User: The target is a LysR family transcriptional regulator from Bacillota, possibly just one domain of it: MRYKLKIQIGNNEPNFGKGVVELLELCDKYGSLSKAYKEMGMSNSKAWKIIKRAQEDLGYELVHTTSGGSLGGGSQLTLEGKELVRKYKLFQEKIEMYSEQVFKEVFENE

The starting design is this 81-residue minibinder: GPPSVFKLKDFPDDLREFLAKQGVTEVDLNASESTKRQQKRALLGYLKADDEDEEDAKFLTEEGLDLEEFIRWHAAVAAGQ

Structure prediction before any mutation:
């Protein structure tokens, strides 16, 4: 027997979860949101919606886009975006460790 | 200043294909209010076509969608390809 967790965080309507975190991590890796959502097999429309929805609930930007100054165009995580991803992953790790203990205690009672 | 006219080649592939299907060849942020309202309504259709998600209703309205912000964001995403 095994279990699955769905972890979403936010203010009023928690919607910052695994999907947007993966998108943001790939965006940070490539410096390109387009490459990120394409690798995930996600449409541009979906990528825009999940980022916009998370930003609206949180009240700050997660991704900053540049229109092609001296460094060219691109998409980068904001400082707030990087920090939120880091904290989400730490939260997830701690919860998964604890939930594994609880799952064994409750369902593996030997 | 920042550009105010965007050609289809300035957008990500799926948005470009959608706009082409609508017969759009460019987006002019200084167009008439009537034209911009029609463009915004078309873009709302684009955003709603993938999936019905009640969580999106708040910003998937004419009042919630900022046309200039949307267009500049997508042009920047495409330029980062």
């Amino acid at each position: 027997m095994r279990y699955k967790l769905k972890i979403q965080i936010g203010n009023n309507e928690p919607n910052f979860g695994k999907g947007v975190v993966e998108l943001l991590e790939l965006c940070d890796k490539y410096g390109s949101l387009s490459k990120a959502y394409k690798e995930m097999g996600m449409s541009n429309s979906k990528a825009w919606k999940i980022i916009k929805r998370a930003q609206e609930d949180l009240g700050y930007e997660l991704v900053h886009t540049t229109s092609g100054g001296s460094l060219g165009g691109g998409s980068q995580l904001t400082l707030e975006g990087k920090e939120l991803v880091r904290k989400y992953k730490l939260f997830q790790e701690k919860i998964e460790m604890y939930s594994e203990q609880v799952f064994k205690e409750v369902f593996e009672n030997e | 200043g920042p550009p105010s006219v965007f050609k289809l080649k300035d957008f990500p592939d799926d948005l470009r294909e959608f706009l082409a299907k609508q017969g759009v060849t460019e987006v002019d942020l200084n167009a008439s209010e009537s034209t911009k309202r029609q463009q915004k309504r078309a873009l709302l259709g684009y955003l709603k076509a993938d999936d019905e998600d009640e969580e999106d209703a708040k910003f998937l309205t004419e009042e919630g969608l900022d046309l200039e912000e949307f267009i500049r964001w997508h042009a920047a995403v495409a330029a980062g390809q």

Where do they meet?

Reply: Mostly on a helical face of the target. Its Trp48 is surrounded by the binder's Leu47, Phe59, Leu65, Phe70, Trp73 and His74. Nearby, the target offers polar Ser43, Asn44 and Ser45, basic Lys49, Lys52 and Arg53, and a flank including Leu33, Ser34 and Thr65. Nothing here is measured: every structure and every effect on binding is a model's prediction.

User: Is the binder's Pro12Leu variant expected to bind worse than the start?

Reply: Yes, far worse. The binder's loop residue Pro12 rests against the target's Asn44, and with leucine no reliable pose emerges. Proline's rigid ring may shape this loop for docking.

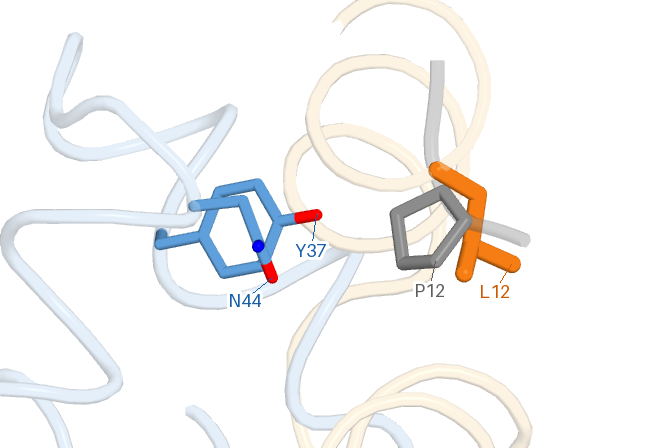
Pro12Leu, laid onto the earlier pose near the target's Tyr37 and Asn44, with the old side chain gray, the new one orange and target residues blue. In every panel, a dashed line is a polar contact in that particular model; the description keeps to bonds found in a majority of the models.

User: Is predicted binding better with Pro12Tyr + Glu69Gln?

Reply: No, worse. Tyr12 gives up the contact with the target's Asn44 and only grazes its Tyr37, while the binder's Asp14 also loses Asn44. In helix 3, neutral Gln69 cannot keep glutamate's salt bridge to the target's Lys52. Either edit could be responsible.

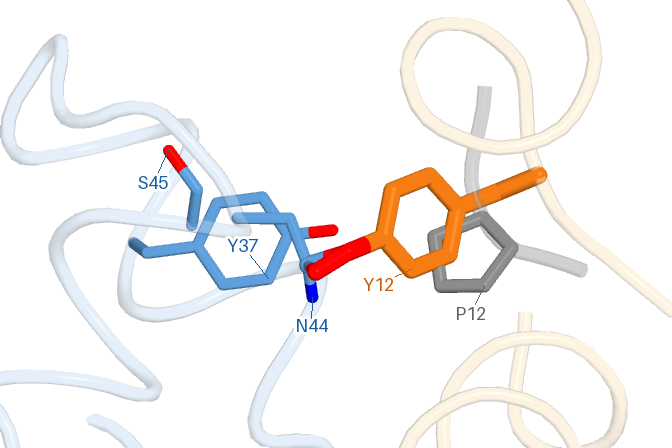
Pro12Tyr with the target's Tyr37, Asn44 and Ser45.

User: I need something at least as good as the best design so far. Does Leu65Ile + Ala76Met clear that bar?

Reply: No, it is predicted to fall short. Met76, in helix 3, keeps alanine's contact with the target's Thr65 and adds Ser67, but the loop's Ile65 hardly reaches the target's Trp48, where leucine packs. That looser fit may outweigh the gain, though neither edit is isolated.

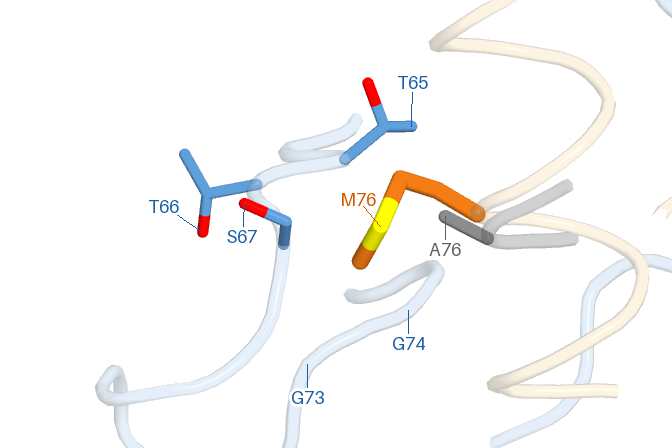
Ala76Met with the target's Thr65, Thr66, Ser67, Gly73 and Gly74.

User: What is the verdict on Glu54Val: help, hindrance or neither?

Reply: A predicted help, making this the best design so far. Neither side chain at this binder loop position holds a steady target contact here, so the contacts don't explain the gain. Valine might favor a more useful loop shape.

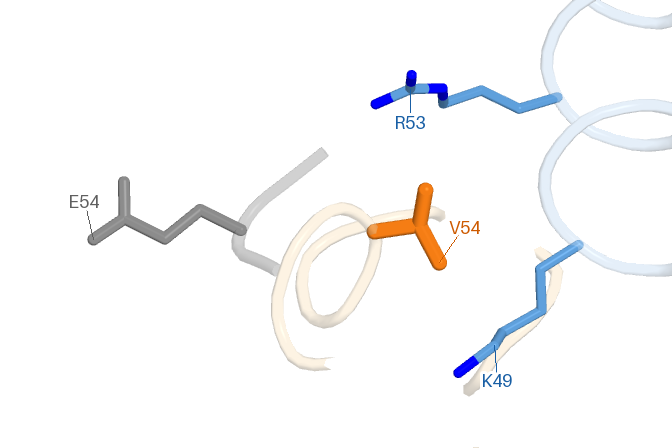
Glu54Val near the target's Lys49 and Arg53, with the old binder laid onto the new pose.

User: With Val54 kept, is the Leu65Phe variant going to bind worse?

Reply: Yes, worse in the prediction. Like leucine, Phe65 lies against the target's Trp48, but the binder's Phe59 loses that ring, and its Tyr46 and Asp50 lose hydrogen bonds to the target's Asn44 and Ser43. Despite new contacts with the target's Lys46 and Arg53, the cluster seems to suit leucine's shape better.

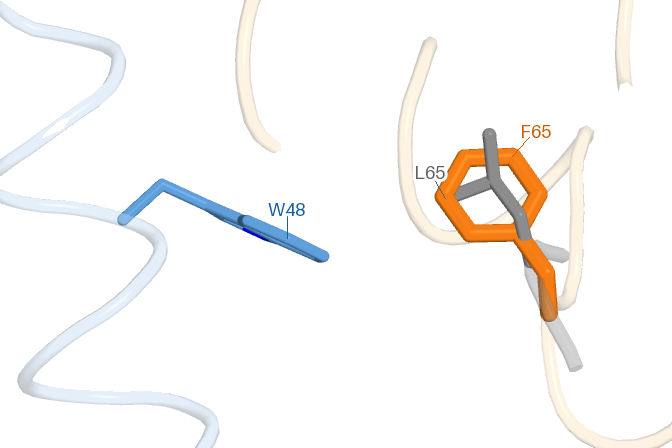
Leu65Phe with the target's Trp48.

User: Does the model expect better binding with Gly64Asn?

Reply: No, worse. Neither residue steadily touches the target. The binder's Phe59 slips off the target's Lys49, although salt bridges form to that lysine and Arg53. The loop may need glycine's backbone freedom.

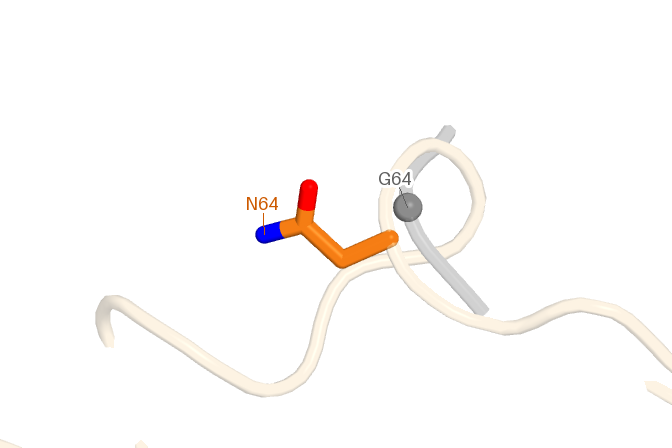
Gly64Asn, with no target residue close enough to draw.

User: Does Tyr46Thr + Glu55Asp at least match the best design so far?

Reply: No, its predicted binding is weaker. Tyr46, in helix 2, hydrogen-bonds to the target's Asn44 and the backbone of Ser45, and packs against that serine. Threonine keeps none of this, probably for lack of reach. Position 55 has no steady contact either way, so the tyrosine is the likelier cause.

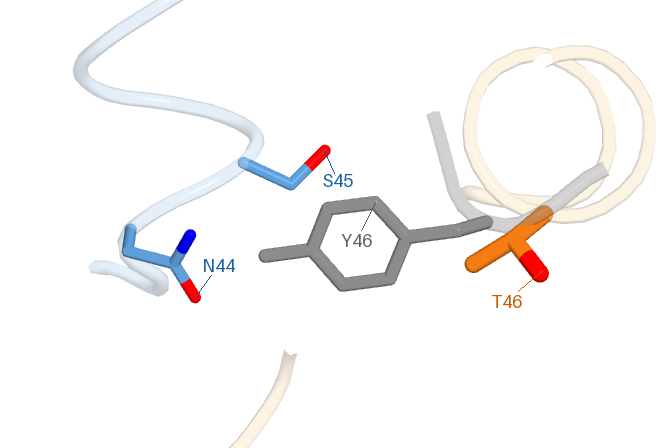
Tyr46Thr with the target's Asn44 and Ser45.

User: How would you judge Tyr46Lys + Leu60Ile?

Reply: A large predicted hindrance, with no trustworthy pose. The edits replace the tyrosine that engages the target's Asn44 and Ser45, and a loop leucine lying against its Lys49. Added positive charge may also suit this basic surface poorly, but the two effects can't be separated.

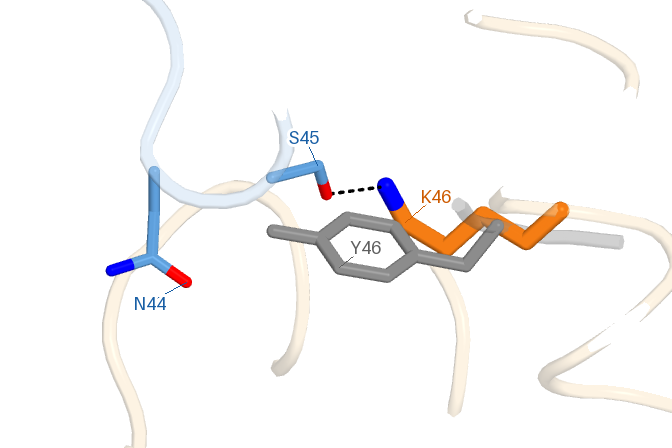
Tyr46Lys with the target's Asn44 and Ser45.

User: Should I expect the Gln81Trp variant to bind worse?

Reply: Yes, worse. The binder's last residue trades packing on the target's Ser34 for packing on its Gly73 and Gly74, plus a hydrogen bond to the Gly73 backbone. Glutamine may better suit the polar spot by Ser34.

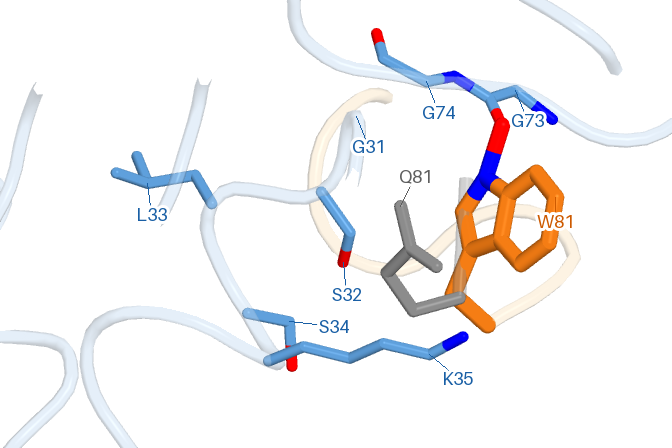
Gln81Trp with the target's Gly31 through Lys35, Gly73 and Gly74.

User: Does Phe70Met + Gln81Met improve predicted binding?

Reply: No, it worsens it. Met70, in helix 3, still meets the target's Trp48, but without an aromatic ring. Met81 merely brushes the target's Ser32, Ser34 and Lys35, again giving up glutamine's packing on Ser34. Both could contribute.

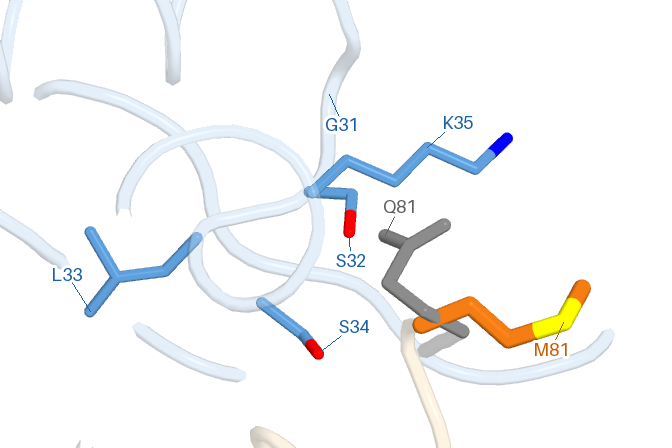
Gln81Met with the target's Gly31 through Lys35.

User: Is Val54Glu + Ala76Val at least as good as the best design so far?

Reply: No, it is predicted to fall far short. Val76 adds the target's Thr66 to alanine's Thr65 contact, position 54 has no steady contact either way, and the binder's Asp14 loses a hydrogen bond to the target's Asn44. Undoing the helpful Val54 probably costs something, and branched valine may sit poorly in helix 3.

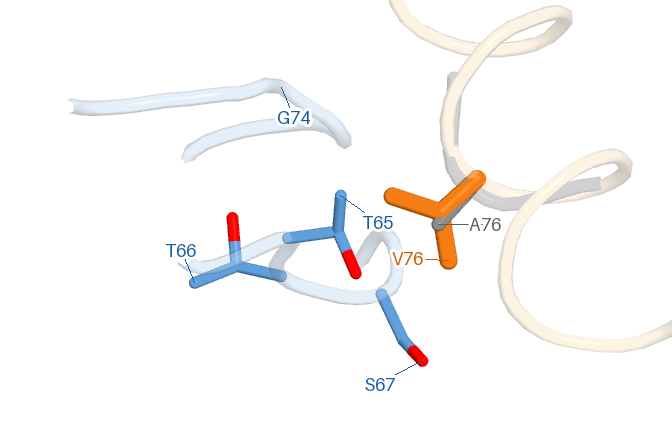
Ala76Val with the target's Thr65, Thr66, Ser67 and Gly74.

User: Is Pro3Gln + Glu52Asp a help, a hindrance or neither?

Reply: A help, by prediction, and both edits join Val54 in the best design so far. The loop's Asp52 forms a salt bridge with the target's Lys49, where glutamate has no steady contact. Position 3 makes none before or after. The shorter acid plausibly positions its charge better, though the pair shares the credit.

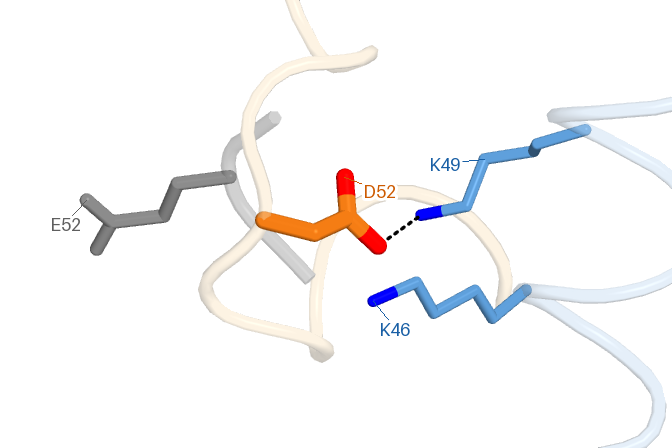
Glu52Asp with the target's Lys46 and Lys49.

User: Is the Asp50Phe variant predicted to bind worse?

Reply: Yes, much worse. The loop's Asp50 hydrogen-bonds to the target's Ser43. Phenylalanine packs against that serine and Ser45 but cannot supply the bond, and the binder's Asp53 loses a backbone hydrogen bond to the target's Arg53. This spot appears to want a polar partner.

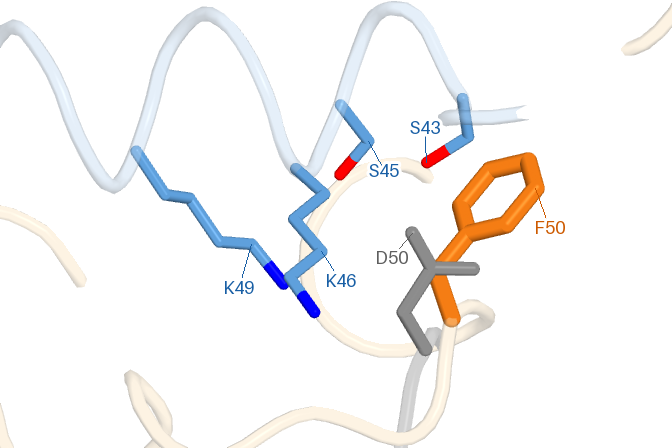
Asp50Phe with the target's Ser43, Ser45, Lys46 and Lys49.

User: Does the binder do better with Phe70Val + Gly80Met?

Reply: No, predicted binding is far worse. At the end of helix 3, Met80 presses against the target's Gly31, Ser32, Gly73, Gly74 and Ser75, a region glycine only skims. Val70 still touches the target's Trp48, but the binder's Leu65 loses it. A shrunken central side chain, added bulk at the edge, or both may unsettle the fit.

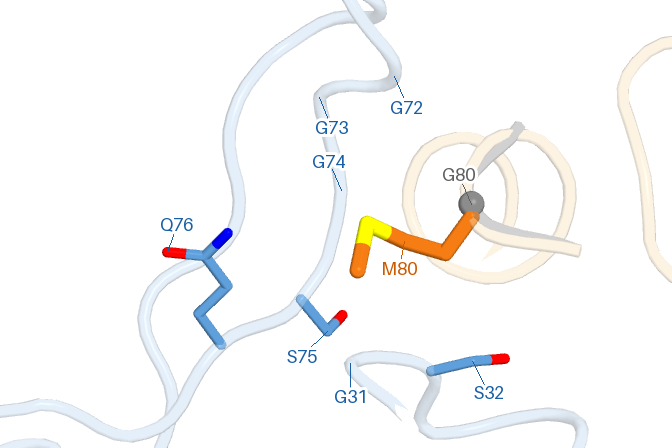
Gly80Met with the target's Gly31, Ser32 and Gly72 through Gln76.

User: Does Asp13Glu + Leu60Arg meet the bar set by the best design so far?

Reply: No, it misses widely in the prediction, and no dependable pose results. Asp13, in helix 1, pairs with the target's Lys38, and Leu60 lies against its Lys49. Glutamate preserves the charge, whereas arginine puts a positive charge near a lysine, making it the stronger suspect without proving it.

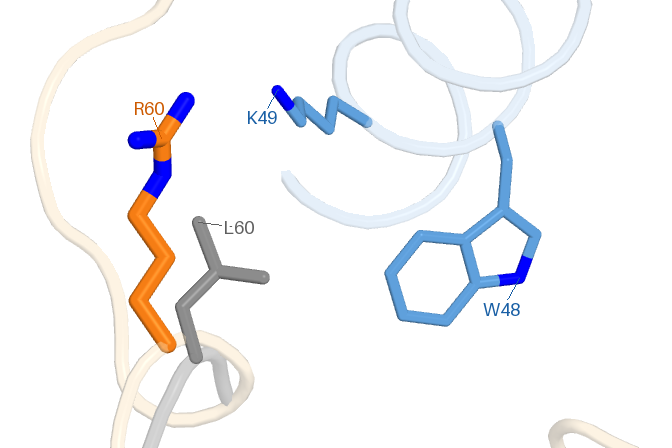
Leu60Arg with the target's Trp48 and Lys49.

User: What is your verdict on Val54Glu alone?

Reply: A predicted hindrance. In the best design so far, Val54 now packs against the target's Lys49 and Arg53. Glutamate holds neither, and the binder's Asp52 loses its bridge to Lys49, although its Glu55 and Asp56 gain bridges to that arginine. Valine may steady the loop against the hydrocarbon stems of these basic side chains.

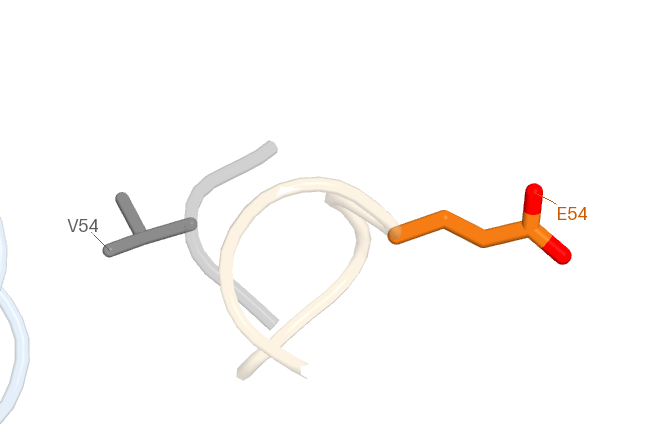
Val54Glu, with the old binder laid onto the new pose and no target residue close enough to draw.

User: Is the Asp50Glu variant going to bind worse?

Reply: No, about equally, the model says, so Asp50 stays. Both acids hydrogen-bond to the target's Ser43. Considering the phenylalanine result, polar chemistry seems to matter more here than exact length.

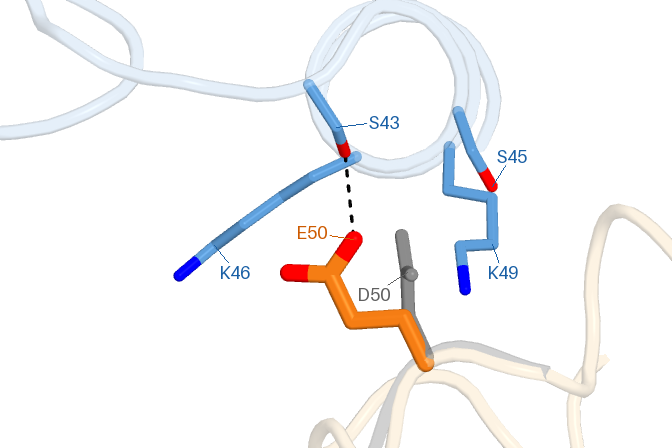
Asp50Glu with the target's Ser43, Ser45, Lys46 and Lys49.

User: Is binding expected to be better with His74Gln?

Reply: Yes, better, and Gln74 enters the best design so far. This helix 3 position keeps its hydrogen bond to the target's Asn44 but stops packing on its Trp48, and some contacts with its Lys49 and Arg53 also go. Those losses don't explain a gain; perhaps the flexible amide meets Asn44 more comfortably.

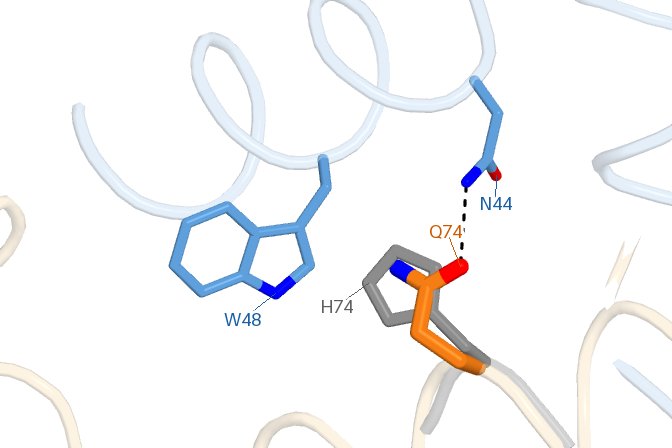
His74Gln with the target's Asn44 and Trp48.

User: Does Gln22Asn + Trp73Phe hold up against the best design so far?

Reply: Yes, it roughly matches it in the prediction, so neither edit is kept. Position 22, in helix 1, has no steady target contact either way. In helix 3, Phe73 retains tryptophan's packing on the target's Leu33, Trp48 and Thr65 and adds Val63, suggesting that either aromatic ring can serve.

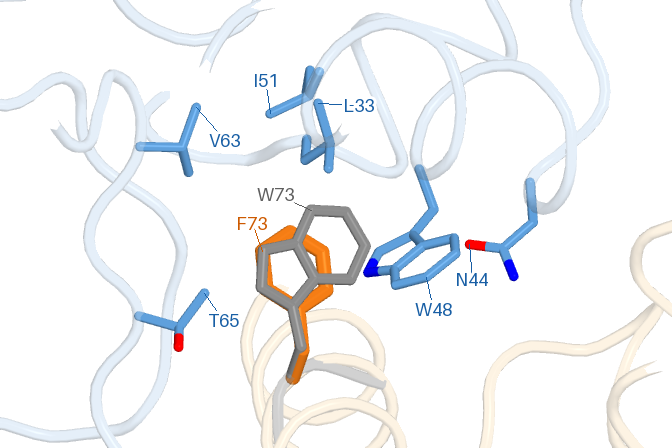
Trp73Phe with the target's Leu33, Asn44, Trp48, Ile51, Val63 and Thr65.

User: Which design comes out best overall?

Reply: The one carrying Pro3Gln + Glu52Asp + Glu54Val + His74Gln, predicted to bind far better than the start, with a confidently modelled interface: GPQSVFKLKDFPDDLREFLAKQGVTEVDLNASESTKRQQKRALLGYLKADDDDVEDAKFLTEEGLDLEEFIRWQAAVAAGQ

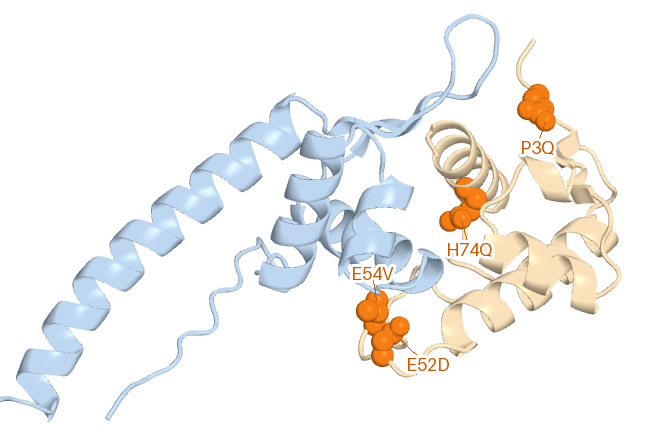
The final complex, with the target pale blue, the binder pale orange and side chains that differ from the start as orange spheres.

User: What does this target want from a binder?

Reply: The predictions favor a hydrophobic cluster around the target's Trp48, built from the binder's Leu47, Phe59, Leu65, Phe70 and an aromatic at 73. The target's polar patch suits hydrogen-bonding partners: Tyr46 and Gln74 for its Asn44, and either acid at 50 for its Ser43, with the binder's Pro12 resting alongside.

On the target's basic stretch, they favor a mix of charge and packing: the binder's Asp52 and Glu69 pair with Lys49 and Lys52, while its Val54 and Leu60 lie against Lys49. Acidity alone isn't enough, as glutamate at 54 shows.

They disfavor replacing the binder's Pro12, Gly64 or Leu65, putting phenylalanine at 50, or putting tryptophan at 81. Less certainly, because the edits come in pairs, they argue against positive charge at 46 or 60, losing the ring at 70, and extra bulk at 76 or 80.